Interviewer: What is the target?

Designer: It is a carrier domain-containing protein from Eubacteriales, and the sequence may cover just one domain. The site combines helical surface with loops rich in acidic residues. Every structure and outcome here is a prediction, with no binding measurements involved.

Interviewer: The target reads: MEKEQIVTKLTEVIHDVLPELDEVDMHANMVNEYGVNSVSLIRLLVAAESKFDISFTDYELALSDYDSFSDIAAVIAEKLA

The starting antibody Fv, numbered sequentially along each chain, is: VH: QVQLVQSGPEVKKPGTSMKISCKASGFTLTNYYVQWVRQARGQRLEWIGWILFGFGFDNYAQKFQERVTITRDMSTSTAYMELSSLRSEDTAVYYCAANEGPNRAFDYWGQGTLVTVSS VL: DIQMTQSPSSLSASVGDRVTITCRASQSVRDRLNWYQQKPGRAPKLLIYAASNLHSGVPSRFSGSGSGTDFTLTISSLQPEDFATYYCQQIRPSRTTFGQGTKLEIK

Computed backbone of the complex, before any changes:
């Protein structure tokens, strides 16, 4: 799966979990620009597990580990390899 | 035999750009993050950003976000870091490094590239 | 950002001494703390990863301990080749931060 496909699928997940968002900047700070918190992050990651057929470890679930949706996309890419 | 080899030292004038290469030898970068770090004389190591080599996802420290671009060429196993609008305080040794996971230590380091910015 | 503060900033010691260097994070980094050795004009070299794991090829006189915010690097019996600057590093998917370094000098 290529970078563009991962970004497209992750954008679908973002809109499913955070339907109030319009166009998202994948490099923007999620907390500051979009109000993502620990609860919405967990919901996003769980939805991504289903969408991509992957599993996140407990080590990967902390909001403080991520600044942007692009950071999440990179972790997803690593799990698909 | 396994190493990261960086391009040679550069002397630059303020306001110009510089671009450093980092080539893997003896291993593949496919599943690696390639990290960029700099060290000014007498200062701590300062993280600039990374690229996930096989996929092309990138990330930058906020301080550098407006001036840095990290790219890669998969056919040559080479990553690049370009820093624009150079200032004298950008004078430093620039290192590339590589790690296999987002939370893993930097296993491989390039030899460093001295970039001197002076008028 | 997570600030990494090392103590001491510099240290003089003799061959055979036991040396302890500390690193404090401004907030918990769990076990995601690495230690590097750097000699003048050379790239850093990984010593310890994930707080306490010895990297391949690193002598057993090096050890790391701690979790959360407080971490320690110990050299049990200092050798001539151990005089260098030591850095701690926290690492996350989004970013990494290094301590300011501890310079270990020959007494």
């Amino acid at each position: 799966m290529e970078k563009e496909q991962i970004v497209t699928k992750l954008t679908e997940v973002i809109h499913d979990v955070l339907p109030e968002l319009d166009e998202v900047d994948m490099h923007a700070n999620m907390v500051n620009e979009y109000g993502v918190n620990s609860v919405s992050l967990i919901r996003l990651l769980v939805a991504a597990e289903s969408k991509f057929d992957i599993s996140f470890t407990d080590y990967e679930l902390a909001l403080s580990d991520y600044d942007s949706f692009s950071d999440i996309a990179a972790v997803i890419a690593e799990k698909l390899a | 035999q396994v190493q990261l080899v960086q391009s040679g030292p550069e002397v630059k004038k303020p306001g110009t750009s510089m671009k450093i290469s980092c080539k893997a030898s003896g291993f593949t970068l496919t599943n690696y993050y390639v990290q960029w770090v700099r060290q000014a004389r007498g200062q701590r190591l300062e993280w600039i950003g990374w690229i996930l080599f096989g996929f092309g996802f990138d990330n930058y420290a906020q301080k550098f976000q407006e001036r840095v671009t990290i790219t890669r060429d998969m056919s040559t196993s080479t990553a690049y870091m370009e820093l624009s609008s150079l200032r004298s305080e950008d004078t430093a040794v620039y290192y590339c490094a590589a790690n296999e996971g987002p939370n893993r230590a930097f296993d491989y380091w390039g030899q460093g590239t001295l970039v001197t910015v002076s008028s | 950002d997570i600030q990494m503060t090392q103590s001491p900033s510099s240290l003089s010691a003799s061959v055979g001494d036991r040396v302890t260097i500390t690193c404090r994070a401004s907030q918990s980094v769990r076990d995601r703390l690495n230690w590097y050795q750097q000699k003048p004009g050379r790239a850093p070299k990984l010593l310890i990863y994930a707080a306490s794991n010895l990297h391949s090829g690193v002598p057993s006189r090096f050890s790391g301990s701690g979790s959360g915010t407080d971490f320690t690097l110990t050299i049990s019996s200092l050798q001539p080749e151990d005089f260098a600057t030591y850095y701690c590093q926290q690492i996350r998917p989004s970013r990494t931060t290094f301590g300011q370094g501890t310079k270990l000098e020959i007494k």

What does the replacement D31W in VL CDR-L1 do?

Designer: It is predicted to be very harmful. Asp31 only grazes target Tyr59, and with tryptophan no reliable pose emerges. So small a contact does not explain the loss.

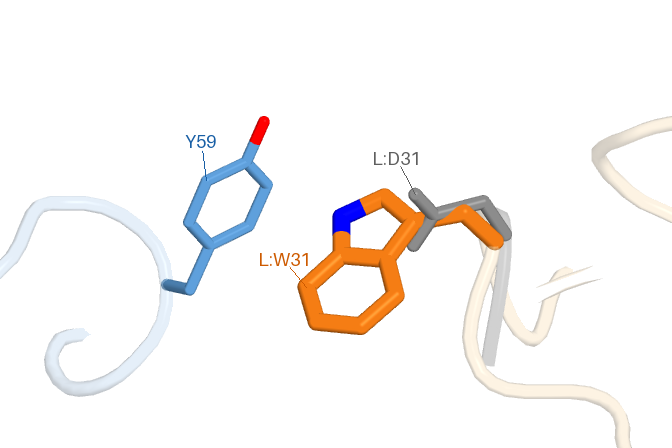
VL D31W beside target Tyr59, with the old side chain gray, the new one orange and target residues blue. In every panel, a dashed line is a polar contact in that particular model; the description keeps to bonds found in a majority of the models.

Interviewer: And F57Y in VH CDR-H2?

Designer: Predicted affinity decreases sharply. Phe57 rests against target Lys3, Ile6, Val7, Ala73, Ala74 and Ala77, a largely nonpolar helical patch. The tyrosine variant has no dependable pose, perhaps because its hydroxyl is costly to bury there.

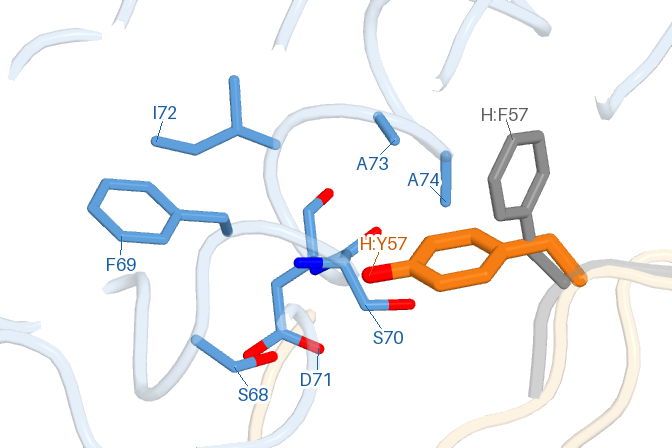
VH F57Y laid onto the earlier pose, near target Ser70, Ala73 and Ala74.

Interviewer: What about N59H in the same loop?

Designer: It is predicted to boost binding greatly. Asn59 hydrogen-bonds to target Asp71, whereas histidine bonds to Asp67 and packs against it. Its ring plausibly offers both a donor and a broader surface to this acidic spot. VH Leu52 also gains contact with target Glu78, and VL Arg30 bonds to the backbone of target Asp58. This becomes the current lead.

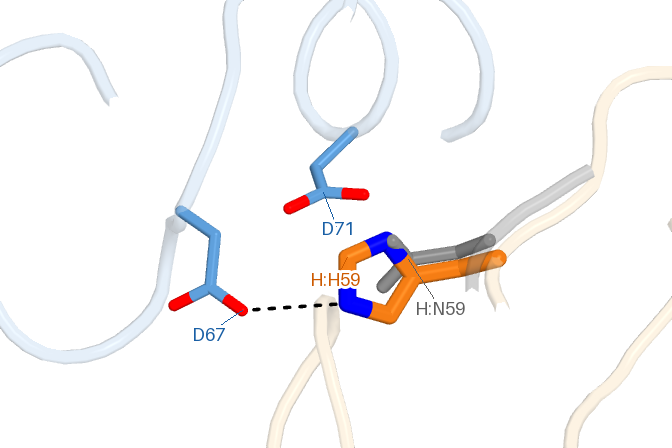
VH N59H with target Asp67 and Asp71.

Interviewer: How does VH F57W compare with that lead?

Designer: It is predicted to diminish binding severely. Phenylalanine's helical contacts give way to an uncertain pose, suggesting that the larger ring does not fit.

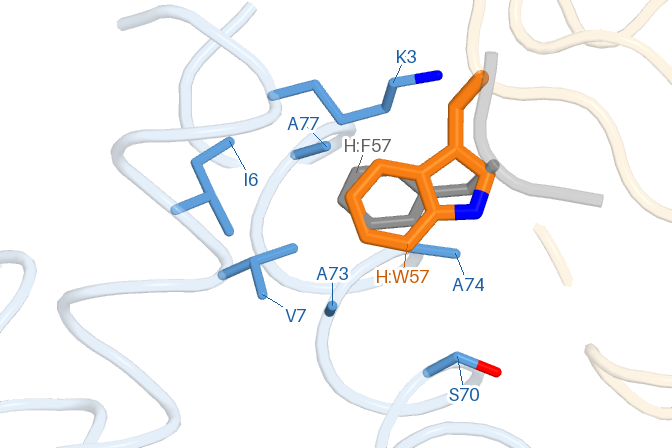
VH F57W with target Lys3, Ile6, Val7 and Ala74.

Interviewer: And VH H59I?

Designer: That replacement is predicted to be very harmful, and no convincing pose remains. Isoleucine cannot supply histidine's hydrogen bond to target Asp67, which may be why.

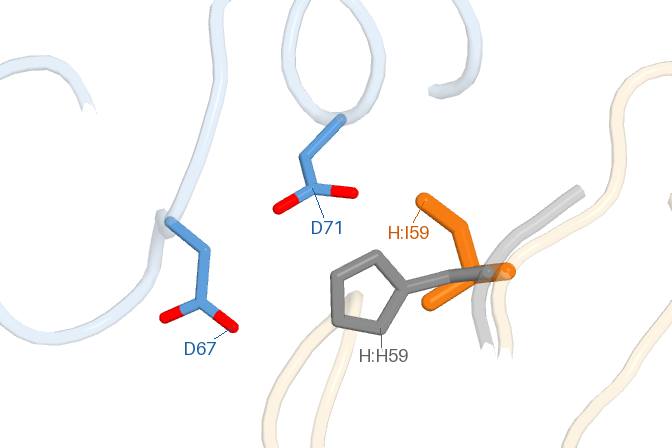
VH H59I laid onto the earlier pose, beside target Asp67 and Asp71.

Interviewer: What happens with R92Y in VL CDR-L3?

Designer: Predicted affinity decreases steeply. Arginine bonds to the backbone of target Ser64 and touches Asp65, and tyrosine still engages both. However, VH Pro102 and VL Pro93 lose target Val75, and VL Arg30 loses its Asp58 bond. The ring may shift its neighbors, at a cost that new contacts elsewhere do not repay.

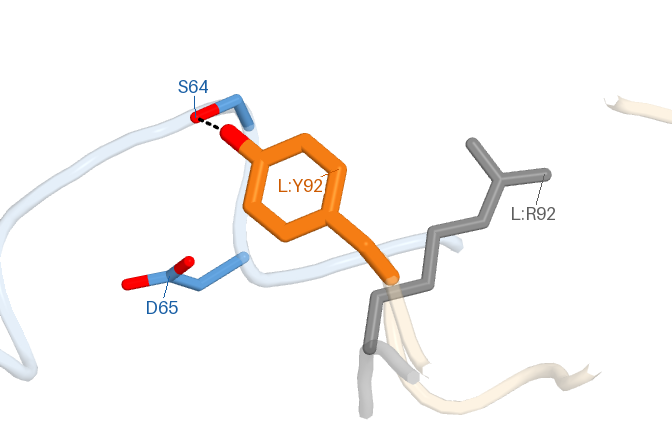
VL R92Y with target Ser64 and Asp65, the old binder laid onto the new pose.

Interviewer: And nearby, VL S94K?

Designer: It is predicted to diminish binding greatly. Ser94 hydrogen-bonds to the backbone of target Asp65 and nestles against Tyr66, Asp67 and Asp71. Lysine gains a salt bridge to Asp67 and a bond to the Ser64 backbone, but the Asp65 bonds disappear, as does the prolines' contact with Val75. Close backbone pairing seems to matter more than added charge.

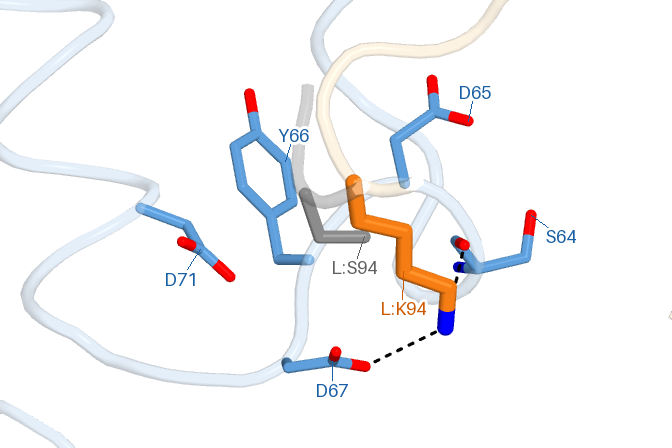
VL S94K with target Ser64, Asp65, Tyr66, Asp67 and Asp71.

Interviewer: What does the next step, VH H59D, do?

Designer: It is predicted to be harmful. Histidine's bond to target Asp67 goes, and the new carboxylate sits near target Asp71, where like charges probably repel.

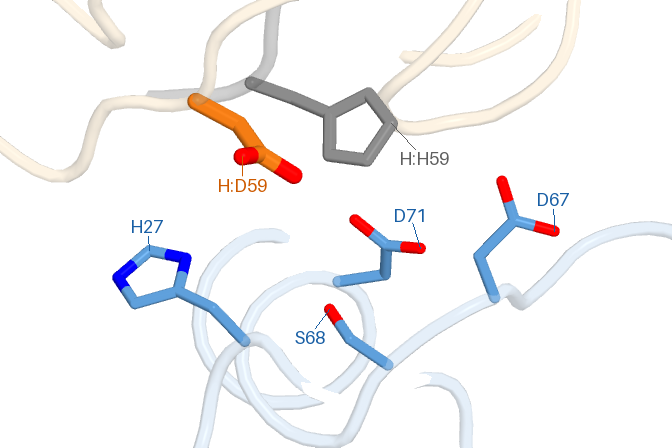
VH H59D with target Asp67 and Asp71.

Interviewer: How does VH F57M fare?

Designer: Predicted affinity decreases markedly, and the pose becomes unreliable. Methionine is nonpolar, but a flexible chain may not cover the helical patch as phenylalanine's flat ring does.

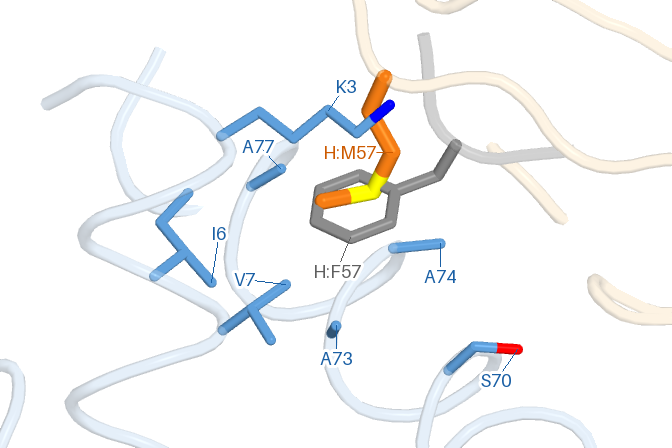
VH F57M with target Ile6, Val7, Ala73 and Ala74.

Interviewer: And VL S94D?

Designer: This is predicted to be very harmful. Serine's bonds to target Asp65 vanish, and aspartate lands near target Asp67 and Asp71, probably adding repulsion. VH Tyr33 and Leu52 also lose contact with target Glu78.

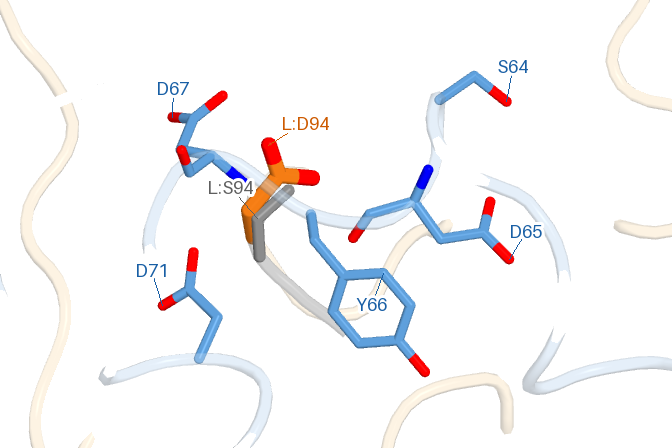
VL S94D with target Asp65, Asp67 and Asp71.

Interviewer: What about G101M in VH CDR-H3?

Designer: Predicted affinity increases greatly. Glycine makes a backbone hydrogen bond to target Glu78, while methionine packs against that residue. VH Tyr33 now hydrogen-bonds to Glu78, and VH Arg104 forms a salt bridge with it. Methionine may hold the glutamate where these partners can reach it, outweighing lost packing from VH Leu52 and Pro102. The current lead now carries N59H/G101M.

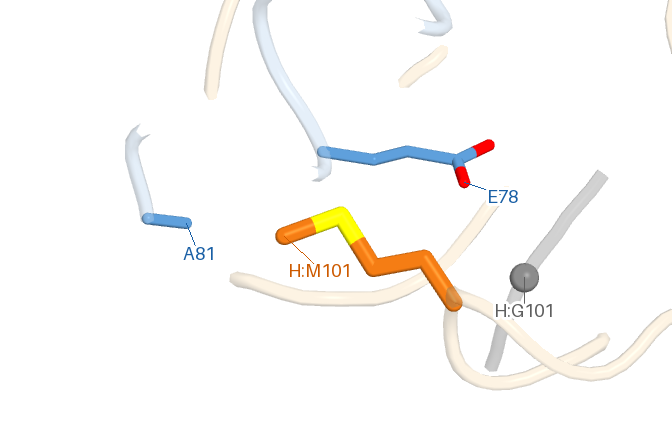
VH G101M with target Glu78 and Ala81.

Interviewer: What does VL R92T/P93I do?

Designer: The pair is predicted to be helpful. Thr92 gives up arginine's bond to target Ser64 but still touches Asp65. Ile93 keeps proline's contacts with target Asp65 and Val75, adds Glu60 and Tyr66, and pairs its backbone with Asp65. Unlike proline, isoleucine has a backbone NH to donate. VL Ser94 also gains bonds to target Asp71 and the Asp67 backbone. Both replacements join the current lead, though neither can be credited alone.

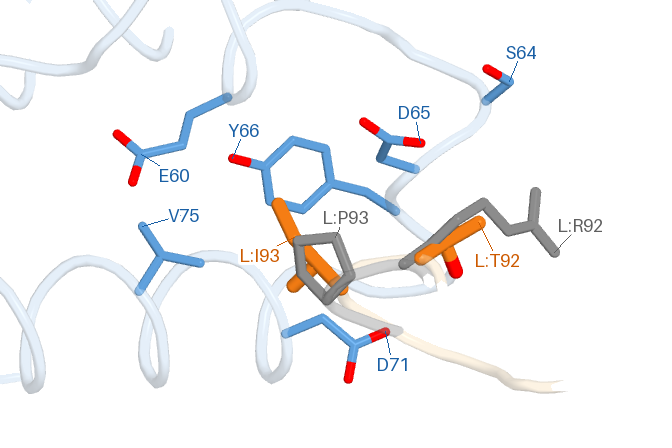
VL R92T/P93I with target Glu60, Ser64, Asp65, Tyr66 and Val75.

Interviewer: And VH F57Y/M101Y?

Designer: Together they are predicted to diminish binding severely. Tyr57 lacks phenylalanine's contacts with target Ile6 and Val7. Tyr101 finds no stable partner, and target Glu78 loses its bonds to VH Tyr33 and Arg104. F57Y alone is already predicted to be harmful, so the share due to M101Y is unclear.

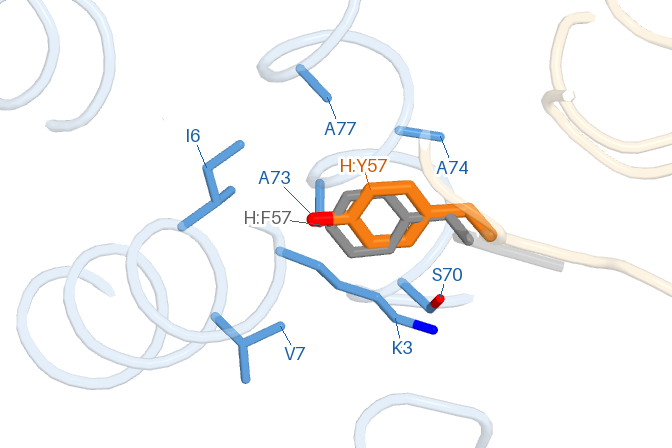
VH F57Y with target Lys3, Ile6, Val7 and Ala74.

Interviewer: How about L52Y/G56W in VH CDR-H2?

Designer: This step is predicted to be very harmful. Leu52 touches target Ala74, and the Gly56 backbone bonds to target Lys3, but the variant has no trustworthy pose. Either large ring might crowd the helices or distort the loop.

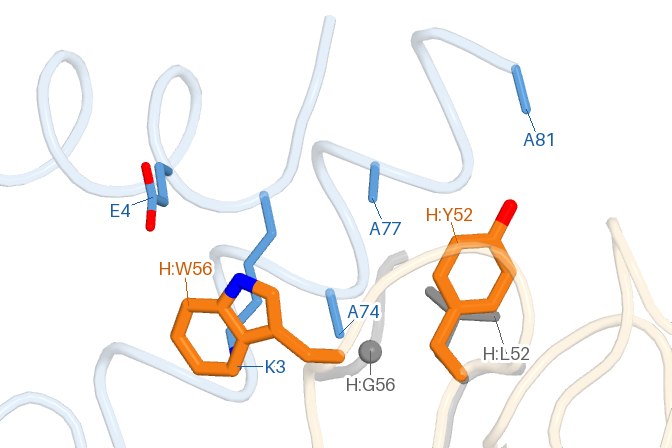
VH L52Y/G56W laid onto the earlier pose, near target Lys3 and Ala74.

Interviewer: What about F57Y/I93F, in VH and VL respectively?

Designer: Predicted affinity decreases sharply. Phe93 preserves isoleucine's contacts. Tyr57 bonds to the backbone of target Lys3 but again misses Ile6 and Val7, while VH Gly56 loses its Lys3 bond. Tyrosine is the likelier cause, though I93F is not assessed alone.

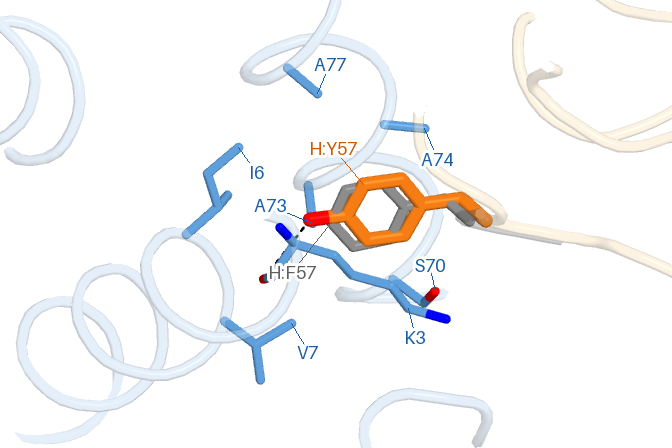
VH F57Y with target Lys3, Ile6, Val7 and Ala77.

Interviewer: And VH F57R?

Designer: It is predicted to diminish binding greatly, leaving no credible pose. Arginine would bring positive charge to phenylalanine's nonpolar patch, beside target Lys3, which is probably unfavorable.

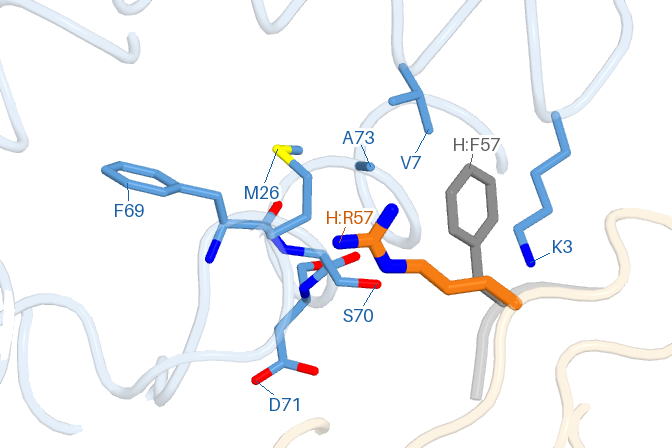
VH F57R laid onto the earlier pose, near target Lys3, Val7 and Ala73.

Interviewer: What does F55M in VH CDR-H2 do?

Designer: It is predicted to be harmful. Phe55 covers target Ile6, Ala77 and Ala81. Methionine keeps Ala77 but trades the others for Glu2 and Lys3, presumably poorer partners for a nonpolar chain.

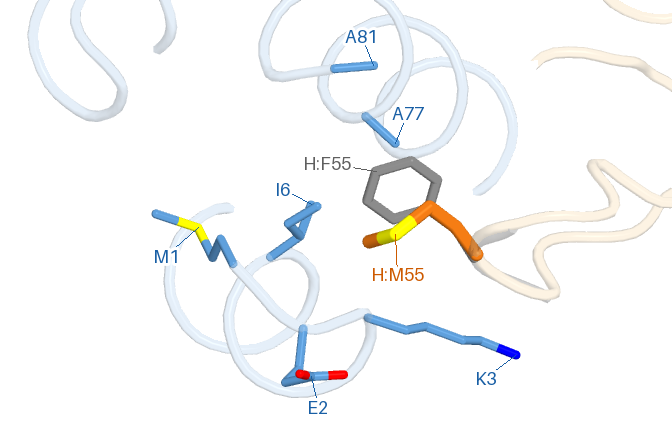
VH F55M with target Glu2, Lys3, Ile6, Ala77 and Ala81.

Interviewer: Which design comes out best overall?

Designer: The one with VH N59H/G101M and VL R92T/P93I. Its predicted affinity increases greatly over the start, and its interface is modelled with confidence. It reads: VH: QVQLVQSGPEVKKPGTSMKISCKASGFTLTNYYVQWVRQARGQRLEWIGWILFGFGFDHYAQKFQERVTITRDMSTSTAYMELSSLRSEDTAVYYCAANEMPNRAFDYWGQGTLVTVSS VL: DIQMTQSPSSLSASVGDRVTITCRASQSVRDRLNWYQQKPGRAPKLLIYAASNLHSGVPSRFSGSGSGTDFTLTISSLQPEDFATYYCQQITISRTTFGQGTKLEIK

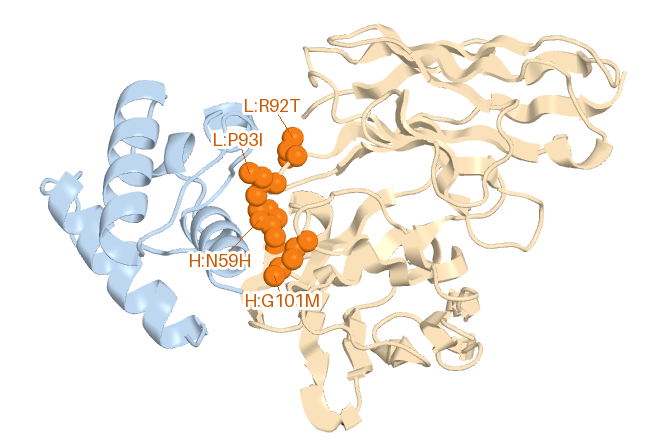
The final complex, with the target pale blue, the binder pale orange and side chains that differ from the start as orange spheres.

Interviewer: So what does this target want from a binder?

Designer: The predictions favor phenylalanine at VH 55 and especially VH 57, covering the nonpolar patch around target Ile6 and Ala77. They favor histidine at VH 59, bonding to target Asp67 and Asp71, and methionine at VH 101, with VH Tyr33 and Arg104 engaging target Glu78. In VL, they favor Thr92 and Ile93 together, followed by a small, polar Ser94, pairing with the target backbone at Asp65 while Arg32 and Arg95 form salt bridges to target Asp65 and Asp67.

They argue against acidic side chains near target Asp67 and Asp71, isoleucine at VH 59, and larger, more polar or flexible substitutes for VH Phe57. They also disfavor bulky rings at VL 31, VL 92, or VH 52 and 56 together, and gaining a salt bridge at VL 94 at the expense of backbone pairing.